# Editing a minibinder against an archaeal DUF4398 protein

The target is a DUF4398 domain-containing protein from Archaea.

Target sequence, which may be one domain of the protein: MADEKGGKQMAAFLIKKGDYLSGLAVTHAQSAEHEKAKKLYLQAASWYKKAGAEEKKKGAISLAREQASLEQEADK

Starting binder: SRRLRRIIRDLITGIRNAIQRIKDTEAEVEAARKAGDKQFEQNYKDFVAEIKSPLKELQALLARKKALLAALKAQGLD

Co-folded model of the target and the binder:
Amino acid sequence: MADEKGGKQMAAFLIKKGDYLSGLAVTHAQSAEHEKAKKLYLQAASWYKKAGAEEKKKGAISLAREQASLEQEADK
Amino acid sequence: SRRLRRIIRDLITGIRNAIQRIKDTEAEVEAARKAGDKQFEQNYKDFVAEIKSPLKELQALLARKKALLAALKAQGLD
Repeated sequence: MADEKGGKQMAAFLIKKGDYLSGLAVTHAQSAEHEKAKKLYLQAASWYKKAGAEEKKKGAISLAREQASLEQEADK
Repeated sequence: SRRLRRIIRDLITGIRNAIQRIKDTEAEVEAARKAGDKQFEQNYKDFVAEIKSPLKELQALLARKKALLAALKAQGLD
């Protein structure tokens, strides 16, 4: 036992939550549901933050910003 | 309507992947149960419950896209 091993197990679980939401976001993005995809990426980023997965968090935020840009372009 | 058909195909793939995620998560519930890990058994049970509503949303979106395609075909606009 060790707090490090338990912390890695919890982090892996939280990353799985983020990965599920990121996958849903991809599907919505492919369907041009850009606002929904943005929200899902931001929710994924929240789980990645809780997991300490900083690079995954940054990636999800970047993808959310891309979806926001695509939504704004579709509104023109 | 090639774009709409592509969207429908991508939705079907995304839904299939989400269903597989549910199945994999249910396997984690059972693995945690067998290991006596009550905390992670509950964590994975809660996760299964969390992922069902977003799946229903995708299924509803697919149904709407299929209805749109059918309407376009009926109007000769496909």

Every structure and binding outcome here is a computed prediction, and nothing has been measured.

1. D37Q is predicted to diminish binding sharply. In the starting design, our first incumbent, D37 sits in a binder loop and hydrogen-bonds to the target's Q9. Glutamine is longer and uncharged, but the mutant cannot be placed reliably on the target, so it is unclear which difference matters.

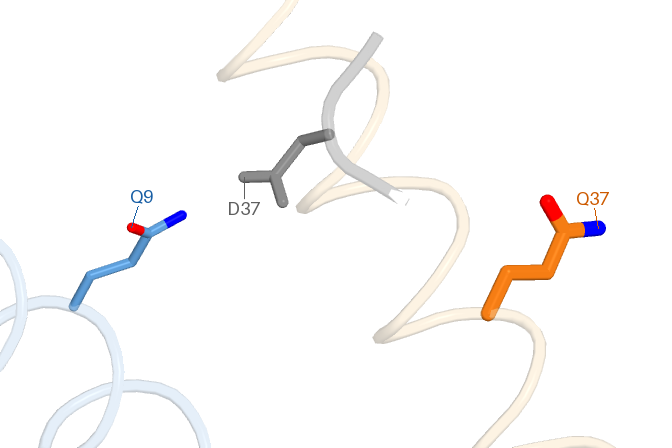
D37Q overlaid on the incumbent's pose near target Q9, with the old side chain gray, the new one orange and target residues blue. These views use one predicted model apiece and draw its polar contacts as dashes; a bond that most other predictions lack is treated as absent in the text.

2. The Y44V mutant is a much poorer predicted binder. Y44, on the binder's second helix, rests against target F13 and hydrogen-bonds to target K16. Valine keeps only the F13 contact, and binder D37, N43 and F47 also lose contacts, suggesting that the large ring supports its neighbors.

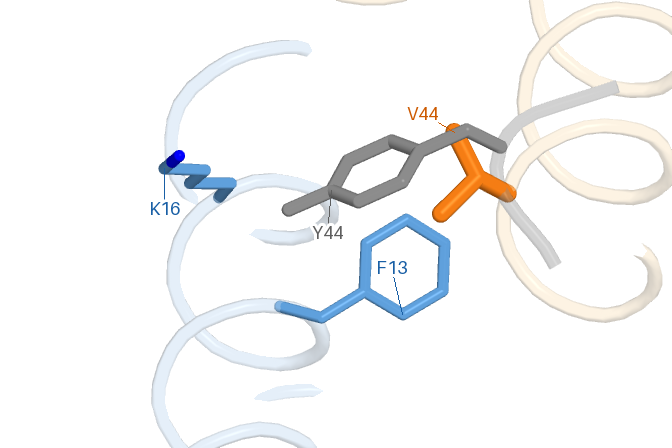
Y44V beside the target's F13 and K16.

3. With L58S, the design is expected to be a far weaker binder. Further along the second helix, L58 nestles against the target's L24, T27 and H28. Serine trades this for a hydrogen bond to H28, apparently a poor substitute for the fit of leucine's nonpolar side chain.

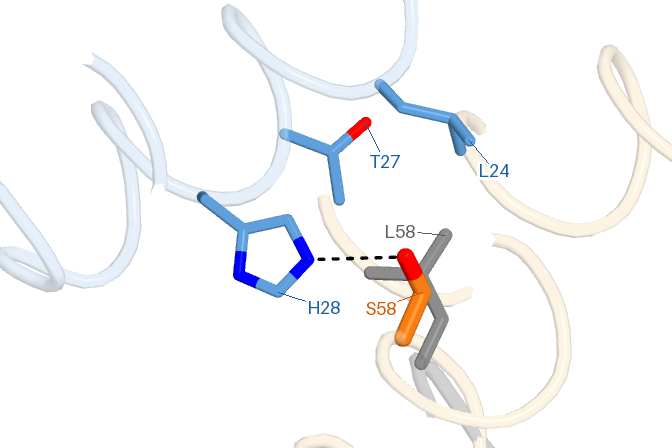
L58S with target residues L24, T27 and H28.

4. N43M leaves predicted binding about the same, and the incumbent stays. N43, in the second helix, touches the target's F13. The longer, greasier methionine also reaches target M10, but the added contact brings no clear benefit.

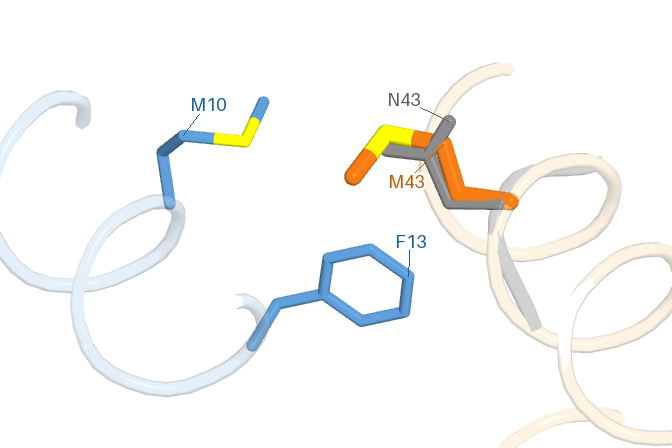
N43M next to M10 and F13 of the target.

5. E28V is predicted to diminish binding greatly. From the binder's first helix, E28 forms a salt bridge with target K16. Short, neutral valine makes no steady contact with the target, and binder Y44 loses its hydrogen bond to that same lysine. The acid may help hold K16 in position.

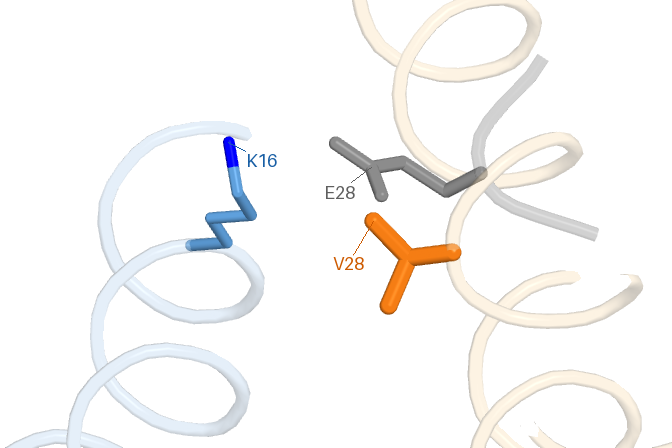
E28V and the target's K16.

6. R21M makes a far poorer predicted binder. R21, on the first helix, lies against target Y20, and arginine's flat, charged tip is generally a good partner for aromatic rings. Methionine keeps much of the length without that tip, and the mutant has no dependable modelled position on the target.

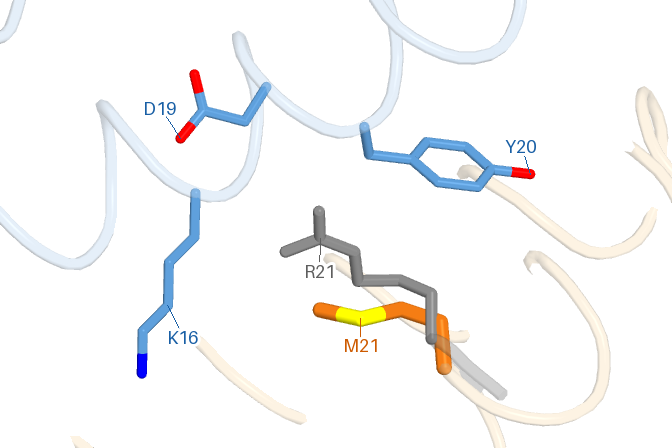
R21M superimposed on the incumbent's pose, with target K16, D19 and Y20.

7. The R21V mutant is expected to be a much weaker binder too. Valine offers target Y20 neither arginine's reach nor its charge, and the complex is again uncertain. Since both a long and a short nonpolar replacement fare badly, greasiness alone seems insufficient here.

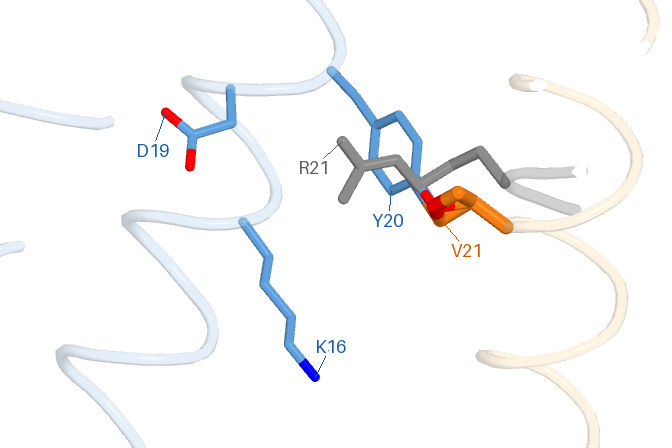
R21V near the target's K16, D19 and Y20.

8. F40Y is predicted to diminish binding by a wide margin. In the second helix, F40 fits against target Q9, M10 and F13. Tyrosine's extra hydroxyl hydrogen-bonds to the backbone of target G6, but the ring leaves M10 and F13. Those nonpolar contacts are probably worth more than the new bond.

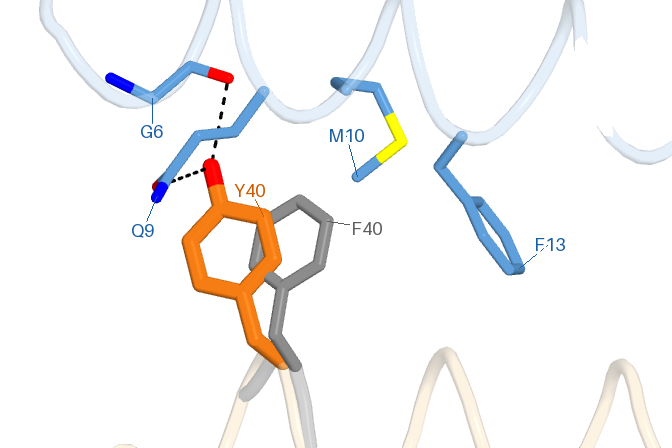
F40Y among target residues G6, Q9, M10 and F13.

9. Y44N gives a poorer predicted binder. Asparagine still touches target F13, but hydrogen-bonds to target K17 instead of K16, and the binder shifts. Binder E28 loses its salt bridge, while binder R21 ends up close to the like-charged K17. Both changes plausibly add to the cost of losing the ring.

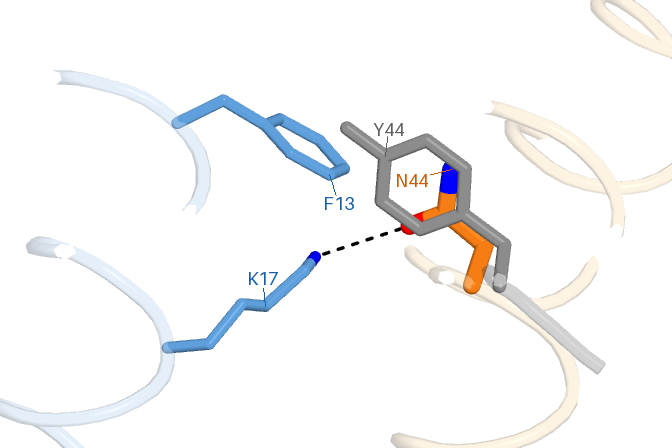
Y44N with target F13 and K17, the old binder overlaid on the new pose.

10. The N43Q mutant is expected to be a far weaker binder. Like methionine, glutamine adds target M10 to the existing F13 contact, so these partners cannot explain the difference. The cost may lie nearby: binder D37 lets go of target Q9, and binder Y44 and F47 lose contacts with target K16.

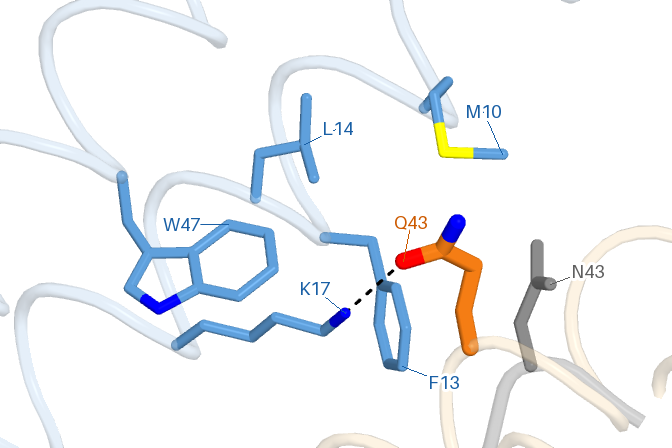
N43Q with the target's M10, F13, L14, K17 and W47.

11. L11K is predicted to diminish binding severely. L11, on the first helix, only grazes target T27 and S31, yet with a charged lysine there, no trustworthy complex emerges. Such light contacts do not account for so large an effect.

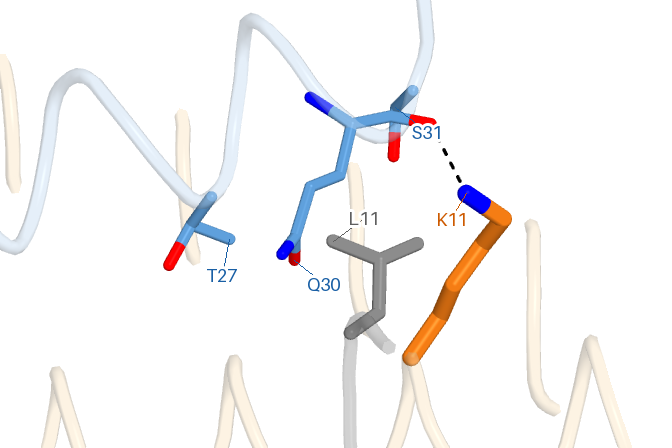
L11K alongside target T27, Q30 and S31.

12. L11Y also yields a much poorer predicted binder. A bulky ring replaces the leucine that skims target T27 and S31, and the binder's placement becomes uncertain. Leucine may support the binder's own fold or suit a tight space, though neither mutant establishes this.

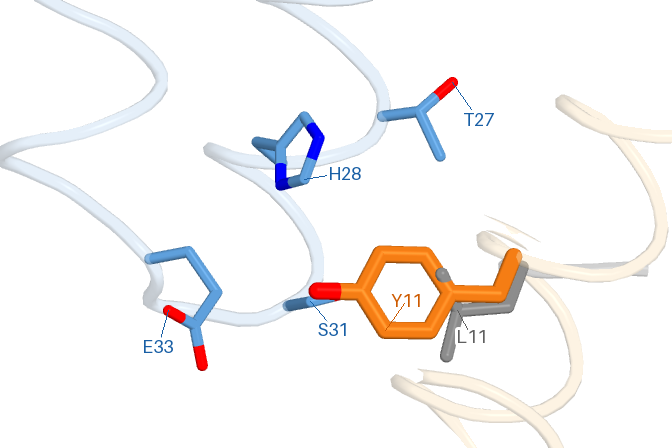
L11Y laid over the incumbent's pose, near target T27, H28, S31 and E33.

13. With F47Q, the design is expected to be a much weaker binder. F47 projects from the second helix into the middle of the site, meeting target F13, K16, K17 and Y20. Aromatic rings and lysine's hydrocarbon stem make natural partners for phenylalanine. Polar glutamine probably fills that space badly, although the mutant's contacts are too uncertain to read.

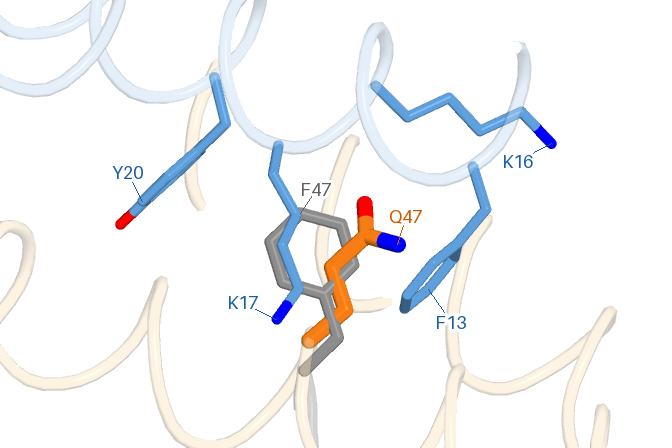
F47Q overlaid on the incumbent's pose, amid target F13, K16, K17 and Y20.

14. L58I is predicted to diminish binding steeply. Isoleucine is as large and nonpolar as leucine but branches closer to the backbone, and the mutant finds no convincing position on the target. Together with L58S, this suggests that the surface around target L24, T27 and H28 favors leucine's particular shape.

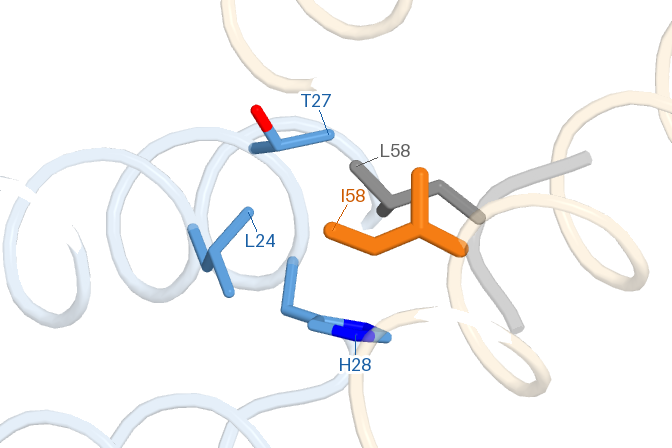
L58I beside the target's L24, T27 and H28.

15. L61K is predicted to boost binding, and this mutant becomes the incumbent. L61, on the second helix, sets a nonpolar side chain against the target's acidic E33. Lysine turns that mismatch into a salt bridge, the likely source of the gain. Elsewhere, binder E50 picks up contacts with target Y20, while binder Y44 gives up its hydrogen bond to target K16, so that bond appears dispensable.

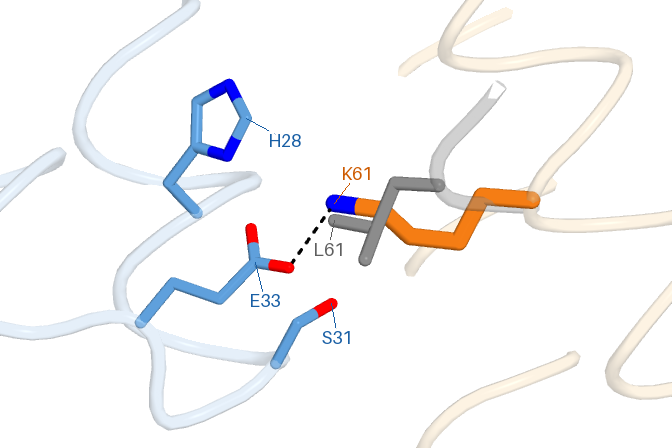
L61K with target residues H28, S31 and E33.

16. Y44E is a far poorer predicted binder than the new incumbent, in which Y44 leans on target F13 and K16. Glutamate could in principle pair with the lysine, but no reliable arrangement appears. Valine, asparagine and glutamate all fall short here, pointing to a need for the aromatic ring.

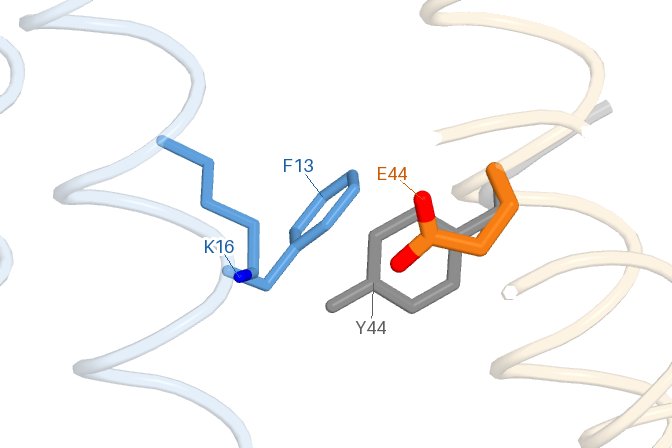
Y44E superimposed on the incumbent's pose, beside target F13 and K16.

17. F47Y is predicted to diminish binding heavily. Tyrosine keeps the contacts with target F13, K16, K17 and Y20 and adds a hydrogen bond to the K16 backbone. Other contacts come and go without clearly explaining the result. As with glutamine, a polar group may be costly in this central spot.

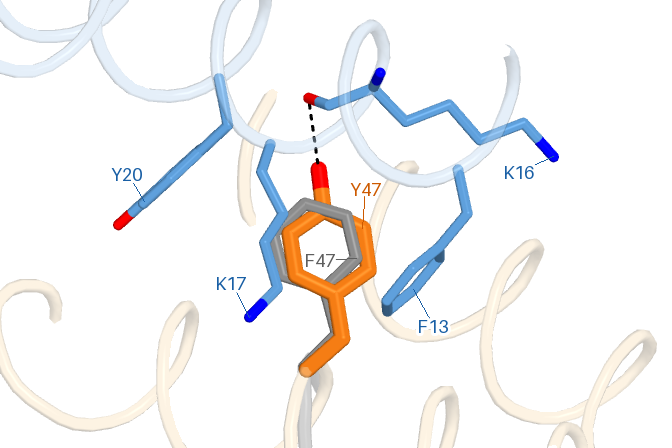
F47Y among the target's F13, K16, K17 and Y20.

18. The P54D mutant is expected to be a stronger binder, and it takes over as the incumbent, with L61K retained. P54, in the second helix, only brushes target Y20 and L24. Aspartate sits against both and hydrogen-bonds to Y20. Binder L58 also regains target L24, and binder Y44 recovers its hydrogen bond to target K16. Removing proline, which tends to distort helices, may help as well.

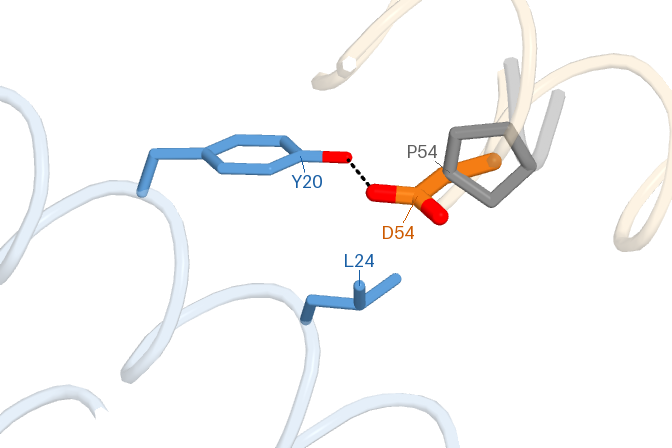
P54D next to target Y20 and L24.

19. D54I makes a much poorer predicted binder, so aspartate stays. Isoleucine still contacts target Y20 and L24, but the hydrogen bond to Y20 disappears and binder L58 slips off L24. This suggests that aspartate's polar contact matters beyond simply replacing proline.

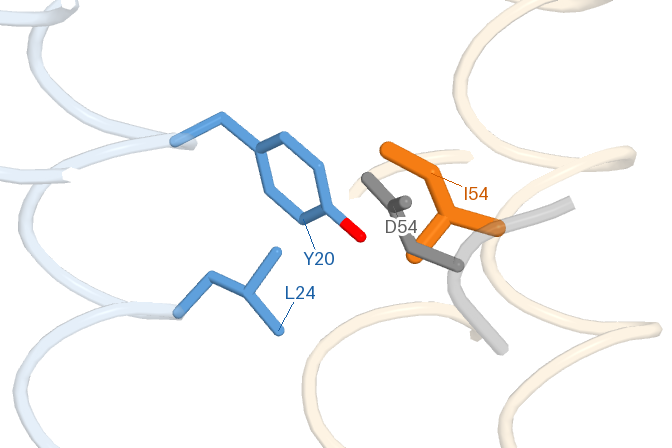
D54I with the target's Y20 and L24.

The best design overall carries L61K and P54D. It is expected to be a far stronger binder than the starting design, and its interface is modelled with confidence.

Final binder: SRRLRRIIRDLITGIRNAIQRIKDTEAEVEAARKAGDKQFEQNYKDFVAEIKSDLKELQAKLARKKALLAALKAQGLD

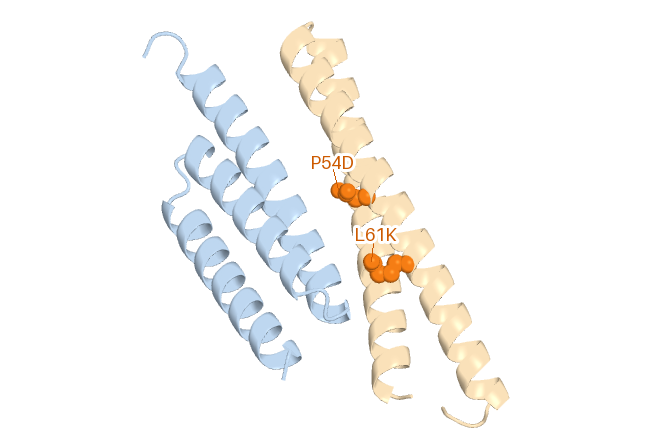
The final complex, with the target pale blue, the binder pale orange and the side chains from L61K and P54D as orange spheres.

Against this target, the predictions favor a binder whose second helix presents a row of aromatic rings. Binder F40, Y44 and F47 gather around target F13, with F47 extending to target Y20. Phenylalanine is preferred to tyrosine at positions 40 and 47, while tyrosine beats every smaller replacement tried at 44. Further along, leucine at 58 suits target L24, and on the first helix, arginine at 21 suits target Y20.

Around these contacts, the predictions favor matched polar partners. Binder E28 pairs with target K16, and binder K61 with target E33. Aspartates at binder positions 37 and 54 hydrogen-bond to target Q9 and Y20, respectively. Binder E50 and E57 also form salt bridges, to target K17 and K36, though no mutant tests them.

The predictions disfavor stripping the charge from binder R21, E28, D37 or D54, or giving up nonpolar contact to gain a hydrogen bond. Even mild-looking edits such as L58I and N43Q carry large predicted costs, as do both replacements of the binder's lightly engaged L11. The predicted gains come where a mismatched or loosely fitting side chain gives way to one that complements the target residue facing it.